The target is an iron-sulfur cluster assembly accessory protein from an Elusimicrobiota bacterium. Its binding site takes in the N-terminal tail, a short helix and the loops nearby, and the starting design, an 89-residue minibinder, lay across it with two helices. Every structure and binding outcome here is a computed prediction, and none was measured in an assay.

Target sequence: MPNLFDVTDRAAARARQLLSGRGPDAALRVRVIPGGCSGLSYALAPLDGPAPAGDQRVESNGLAVYVERQSLLYLAGTTLDYESNIFASRFTFKNPNAAEACSCGESFAPRAGLPTDNVRPTPCKK

Starting binder: SEKERFINMLYAFLDESLNILRELIEEEVSLEEFMSRFEAAKNMTRTFERMVKMVSPKAYEKFKRYAEKVFRRHEELREEYLRLDRARN

Computed backbone of the complex, before any changes:
Amino acid sequence: MPNLFDVTDRAAARARQLLSGRGPDAALRVRVIPGGCSGLSYALAPLDGPAPAGDQRVESNGLAVYVERQSLLYLAGTTLDYESNIFASRFTFKNPNAAEACSCGESFAPRAGLPTDNVRPTPCKK
Amino acid sequence: SEKERFINMLYAFLDESLNILRELIEEEVSLEEFMSRFEAAKNMTRTFERMVKMVSPKAYEKFKRYAEKVFRRHEELREEYLRLDRARN
Repeated sequence: MPNLFDVTDRAAARARQLLSGRGPDAALRVRVIPGGCSGLSYALAPLDGPAPAGDQRVESNGLAVYVERQSLLYLAGTTLDYESNIFASRFTFKNPNAAEACSCGESFAPRAGLPTDNVRPTPCKK
Repeated sequence: SEKERFINMLYAFLDESLNILRELIEEEVSLEEFMSRFEAAKNMTRTFERMVKMVSPKAYEKFKRYAEKVFRRHEELREEYLRLDRARN
């Protein structure tokens, strides 16, 4: 069954390590904020204190994730993954609603509402 | 059921997208910010249609009809925003 926001096995494993010591109610919070080379950025952090009013709680892969209310417009159907290679390890977002995504995975441009794919990629690297 | 609760949650978020756009009109946000949220709301609605089709083909036609109303409301709110934005400038 599909989910509003999914977390892969490897992202969940890494998130549990980062949340270790925060108790059984530990959760992540995800927001979309202005910034990055493509105009919007993902902000991912442990949830500190009670979730703000309006946040949507989603459970995936045994992990509680709170999605900021307005950010759900951008994040519906997104998968949180974790990539680790010889050069770097980081959380990445696979967002079906991104028209443009940085190769670094940290920023995106919103889809323009066209029925077709974005055919004009925007370079992310500085 | 689990499927019914999921689909009802999607209906609630379609309604929430309208509330968000109305709030942005009241807050007089920039054209860029409004249009970004407007397009995101449409994209979310399309994503929800796909999700309902996967979960319950029987529920899909009803959901799709509701989504069509939501798309029309999105357009009405866009037109309202643009009228007010022109009047301010």

The binder's first helix faced the target's Met1, Pro2, Leu4 and the helical stretch from Arg69 to Leu73. Its second helix ran past the target's Tyr74, Leu73 and Asn97 and back to the tail. Each mutant was made from the running best, initially the starting design, and compared with it.

The first mutant, E23D+R37A, was predicted to bind about as well as the start, which stayed in place. The shorter Asp23 still formed a salt bridge with the target's Arg69. Ala37 gave up arginine's contacts with the target's Gln70 and Leu73, keeping only a backbone hydrogen bond to Tyr74, so the long side chain seemed dispensable.

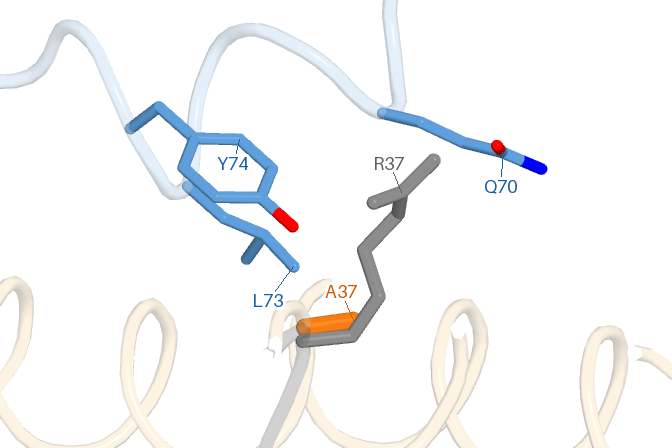
R37A beside the target's Gln70, Leu73 and Tyr74, with the old side chain gray, the new one orange and target residues blue. Throughout, dashed lines are the polar contacts of just the one model drawn; only those that persist from model to model count as bonds in the text.

With E2L+E16R, the modelled hold on the target was far looser. The binder's Glu2 had touched the target's Met1, and Glu16 had formed a salt bridge with Arg69. The mutant could not be placed reliably, but setting one arginine against another plausibly turned attraction into repulsion.

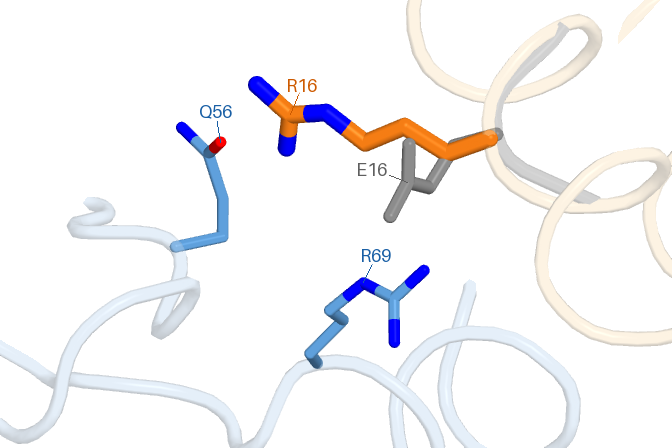
E16R, overlaid on the earlier pose, with the target's Gln56 and Arg69.

For E39M+A40I, the prediction was strongly unfavorable, and the binding position was uncertain. The binder's Glu39 had no consistent partner, whereas Ala40 nestled against the target's Leu73 and Tyr74. A branched isoleucine may have been too bulky there.

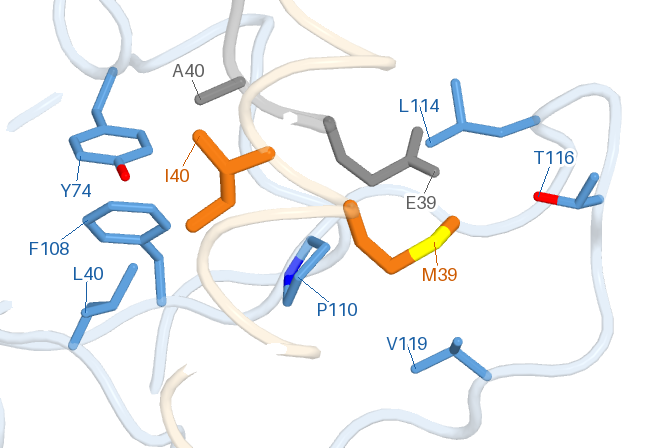
A40I and E39M near the target's Leu40, Tyr74, Phe108 and Pro110.

I20L+A41K was expected to bind much less strongly than the running best, with no dependable pose. The binder's Ile20 had rested on the target's Arg69, Gln70 and Leu73, while Ala41 just grazed Leu73. Reshaping the first contact or bringing a long, charged lysine to the second could have spoiled the fit.

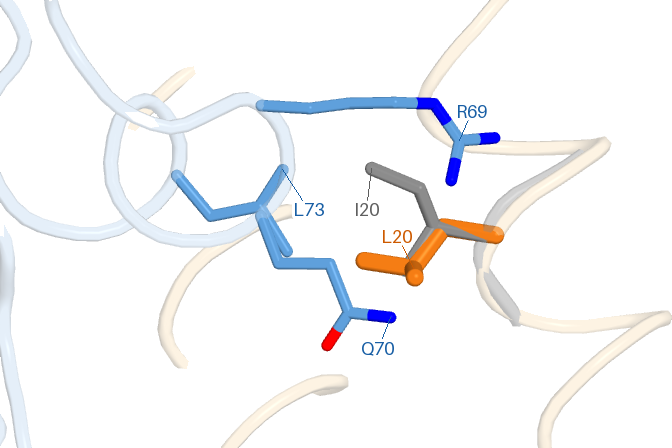
I20L, overlaid on the earlier pose, with the target's Arg69, Gln70 and Leu73.

The computed affinity of I20Q+N43Q was far lower, and its placement was unresolved. The binder's Asn43 had only brushed the target's Asn97, making position 20 the likelier cause: a polar glutamine is a poor substitute for isoleucine against the target's greasy Leu73.

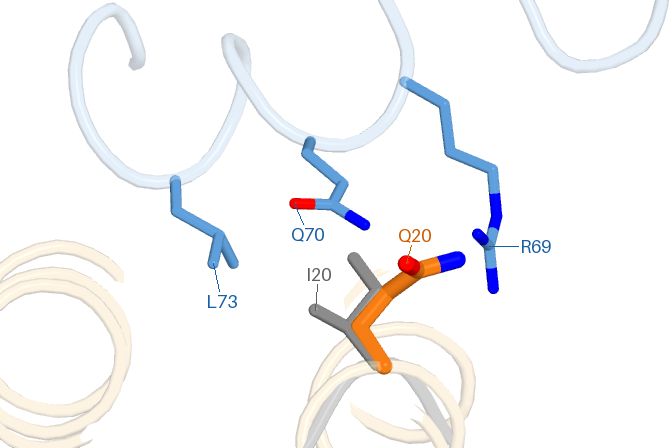
I20Q, overlaid on the earlier pose, with the target's Arg69, Gln70 and Leu73.

Carrying E39K+M44I, the binder was predicted to engage the target much less readily. Its flexible Met44 had lain against the target's Leu73, and a stiffer isoleucine may not have reached the same way. Without a trustworthy pose, that could not be separated from the charge reversal at position 39.

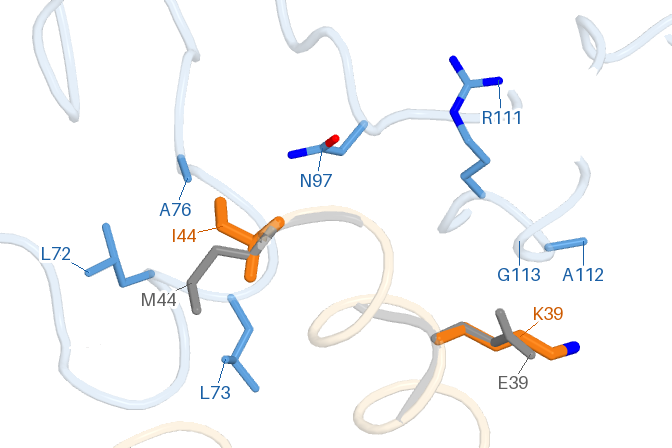
M44I and E39K, overlaid on the earlier pose, with the target's Leu72, Leu73, Ala76 and Arg111.

E16F+N43Q had a much looser predicted grip and no settled orientation. Phenylalanine could not replace the salt bridge from the binder's Glu16 to the target's Arg69. That suggested the acid mattered, although the accompanying N43Q had also appeared in an earlier poor mutant.

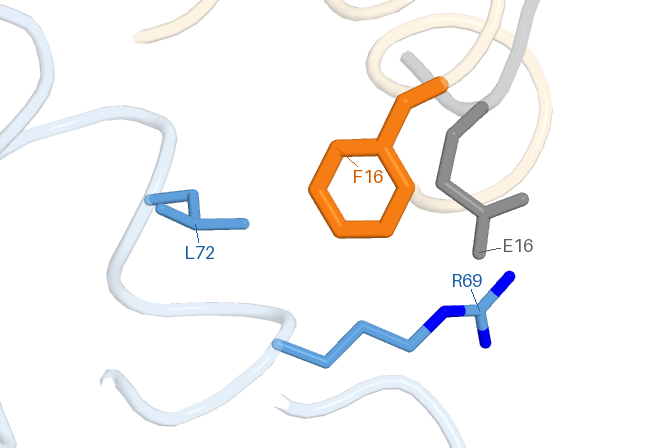
E16F beside the target's Arg69 and Leu72.

E39Q+M51L came out as highly unfavorable for modelled binding, again with an uncertain pose. The binder's Met51 had leaned on the target's Pro2, and the shorter, branched leucine may have suited the proline ring less well. Position 39 had no steady contact to lose.

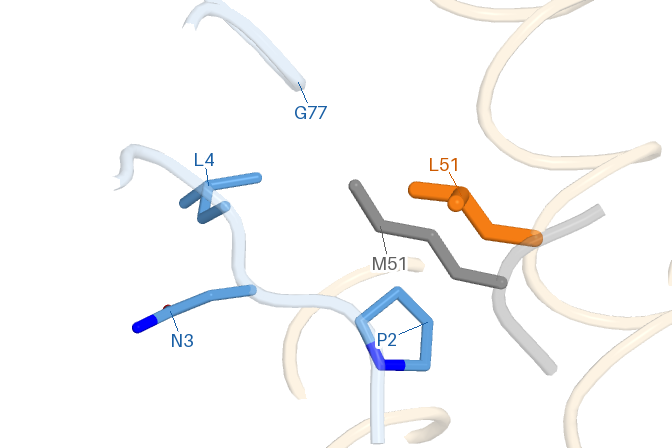
M51L beside the target's Pro2, Asn3, Leu4 and Gly77.

M9W+A40M was computed to bind far more weakly, and could not be positioned with confidence. Both swaps added bulk where the surfaces already met, the binder's Met9 against the target's Leu4 and Ala40 against Leu73 and Tyr74. Crowding at either spot was a reasonable explanation.

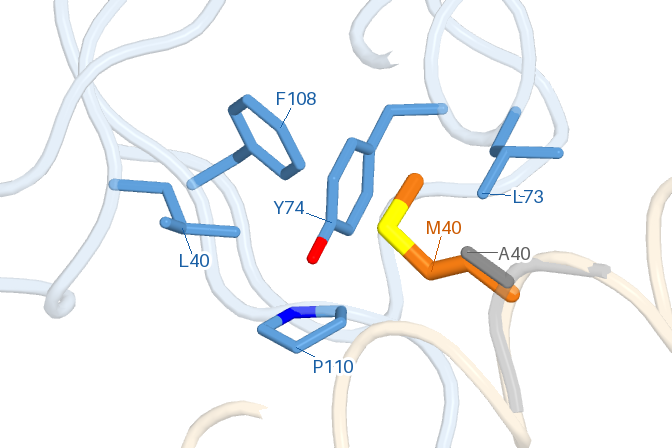
A40M, overlaid on the earlier pose, with the target's Leu40, Leu73, Tyr74 and Pro110.

R37Y+E39Q had a higher predicted affinity and became the running best. Tyr37 lost arginine's hydrogen bonds and its contact with the target's Leu73, but lay against Gln70 and Tyr74, a surface suited to a broad ring. The binder's Met44 also gained a contact with the target's Ala76. Gln39 still had no regular partner, so tyrosine was the likelier contributor, though the swaps were not tested separately.

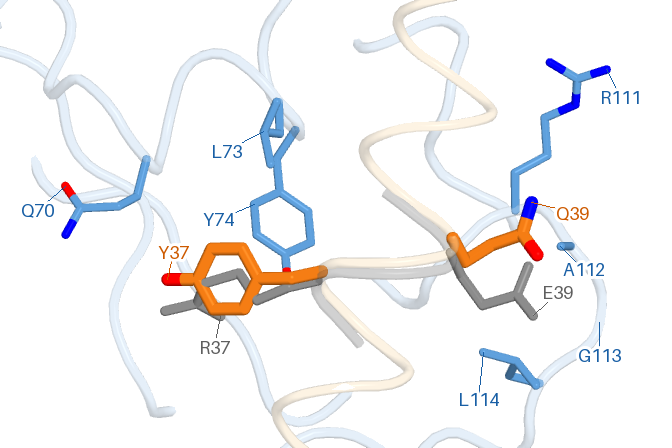
R37Y and E39Q with the target's Gln70, Leu73, Tyr74 and the loop from Arg111 to Leu114.

With E2Y+I20A added, the binder was expected to bind much less readily, and no convincing pose emerged. Its Glu2 had been only marginally in touch with the target's Met1. Trimming Ile20 to alanine probably did more harm, leaving little to cover the target's Arg69, Gln70 and Leu73.

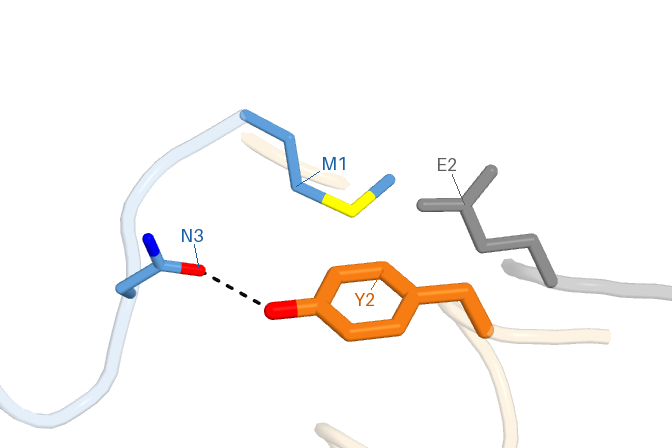
E2Y beside the target's Met1 and Asn3.

The modelled hold of F13V+S36D was far looser than that of the running best. The binder's Phe13 had reached the target's Leu4, Gln56 and Leu72, while the small Val13 met only Leu72 and Leu73. Asp36 was left with a backbone hydrogen bond to the target's Tyr74 in place of serine's bond. The binder's Asn43 and Met51 also parted from the target's Asn97 and Pro2, suggesting a wider loosening.

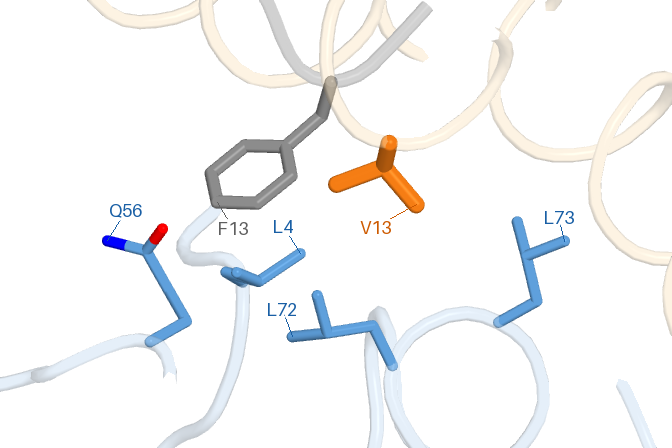
F13V among the target's Leu4, Gln56, Leu72 and Leu73.

For F13L+E16D, the binding prediction was favorable, and this mutant took over as the running best. Leu13 let go of the target's Gln56 but still spanned Leu4 and Leu72, while Asp16 kept the salt bridge to Arg69 with less side-chain packing. The binder's Met44 gained the target's Leu72, and Met54 lost Pro2. Smaller side chains may have let the helices settle better, but the contacts did not clearly explain the gain.

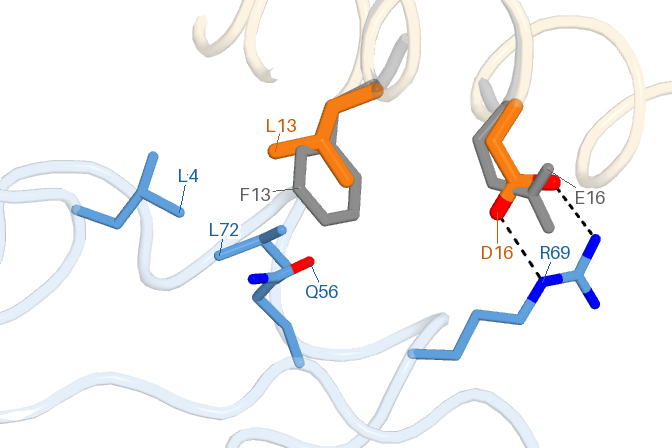
F13L and E16D with the target's Leu4, Gln56, Arg69 and Leu72.

I20L+S36V was predicted to bind much less strongly. Leu20 kept isoleucine's partners, and Val36 touched the target's Tyr74 but hydrogen-bonded to it only through the backbone. The binder's Tyr37 gained the target's Leu73, while Asn43 lost Asn97 and Met44 lost Ala76. These modest changes hardly accounted for so large a drop, though both mutants containing I20L had now fared badly.

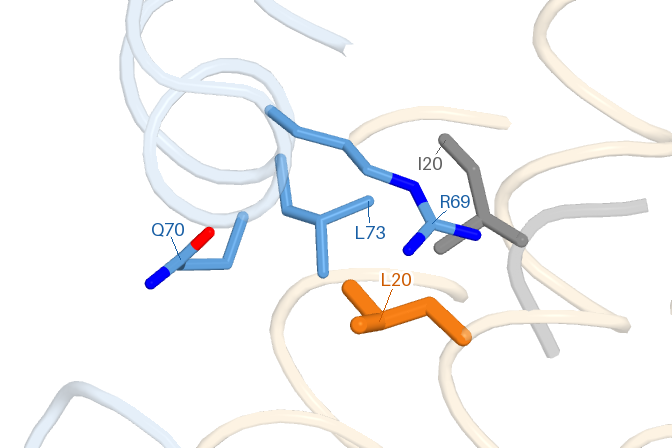
I20L against the target's Arg69, Gln70 and Leu73.

The computed affinity of L13M+N43Y was lower. Met13 kept the target's Leu4 and Leu72 and regained Gln56, so reaching that glutamine was no guarantee of improvement. The binder's Asn43 had by now been lying against the target's Asn97 and Arg111, and Tyr43 retained only Asn97. That loss, or methionine's greater flexibility, may have been the cost.

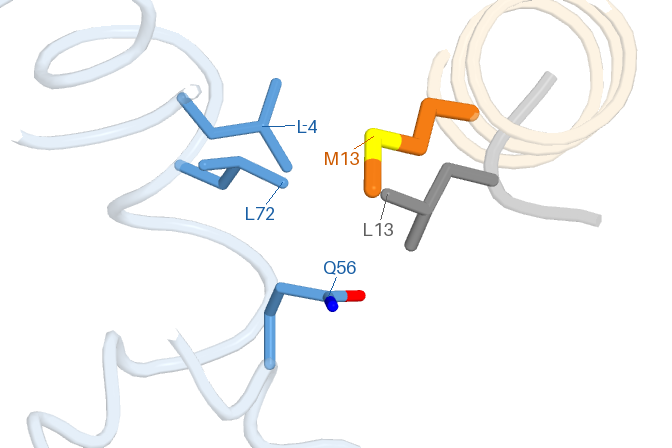
L13M among the target's Leu4, Gln56 and Leu72.

Given I20M+A40F, the binder was predicted to bind far less readily, and it shifted on the target. Met20 held only the target's Leu73, while Phe40 left Leu73 for Tyr74, Asn97 and Ala98. The binder's Phe6, Met9 and Asn43 made new contacts, but the Glu23 salt bridge, the Ser36 hydrogen bond and Leu13's contact with the target's Leu4 disappeared. The large ring may have pushed the helices out of position.

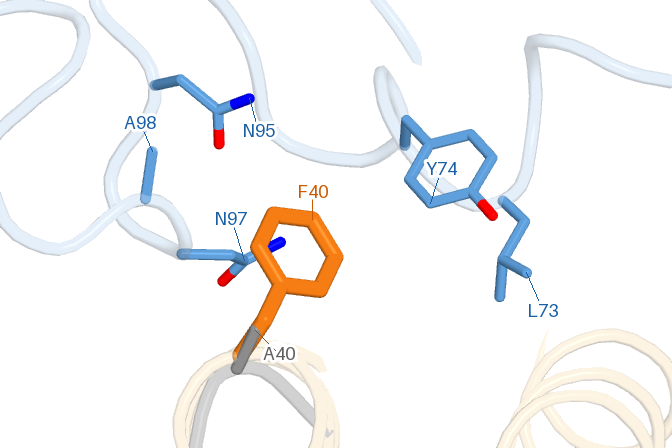
A40F, with the old binder overlaid on the new pose, near the target's Leu73, Tyr74, Asn97 and Ala98.

The best design overall carried F13L+E16D+R37Y+E39Q. It was predicted to bind far better than the start, with a confidently modelled interface.

Final binder: SEKERFINMLYALLDDSLNILRELIEEEVSLEEFMSYFQAAKNMTRTFERMVKMVSPKAYEKFKRYAEKVFRRHEELREEYLRLDRARN

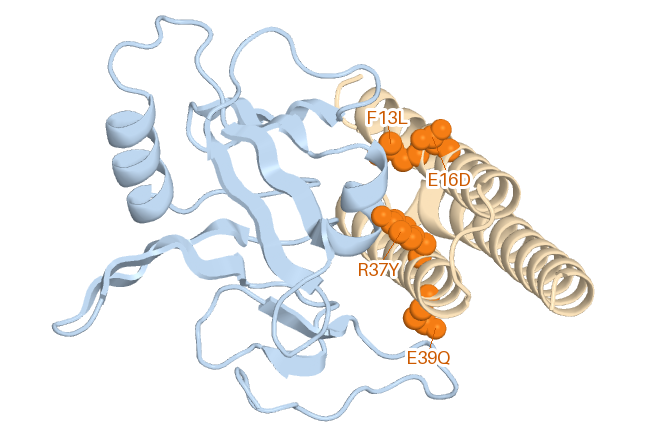
The final complex, with the target pale blue, the binder pale orange and the side chains that differ from the start as orange spheres.

Because swaps came in pairs, the lessons for single positions are inferences. The predictions favored a hydrophobic core over the target's Leu4, Leu72, Leu73 and Ala76, supplied by the binder's Met9, Leu13, Ile20, Met44 and Phe48, with Phe6, Met51 and Val55 covering the N-terminal tail. Around it they favored acids at binder positions 16 and 23 facing the target's Arg69, and a small Ser36 and an aromatic Tyr37 beside its Tyr74. The binder's polar Asn43 and Thr47 met the target's Asn97.

The changes to avoid, by these predictions, were removing the acid at binder position 16, shrinking position 13 to valine, replacing Ser36 and enlarging Ala40. Isoleucine also looked worth keeping at position 20, where every mutant with a substitute, even leucine, was predicted to bind far worse.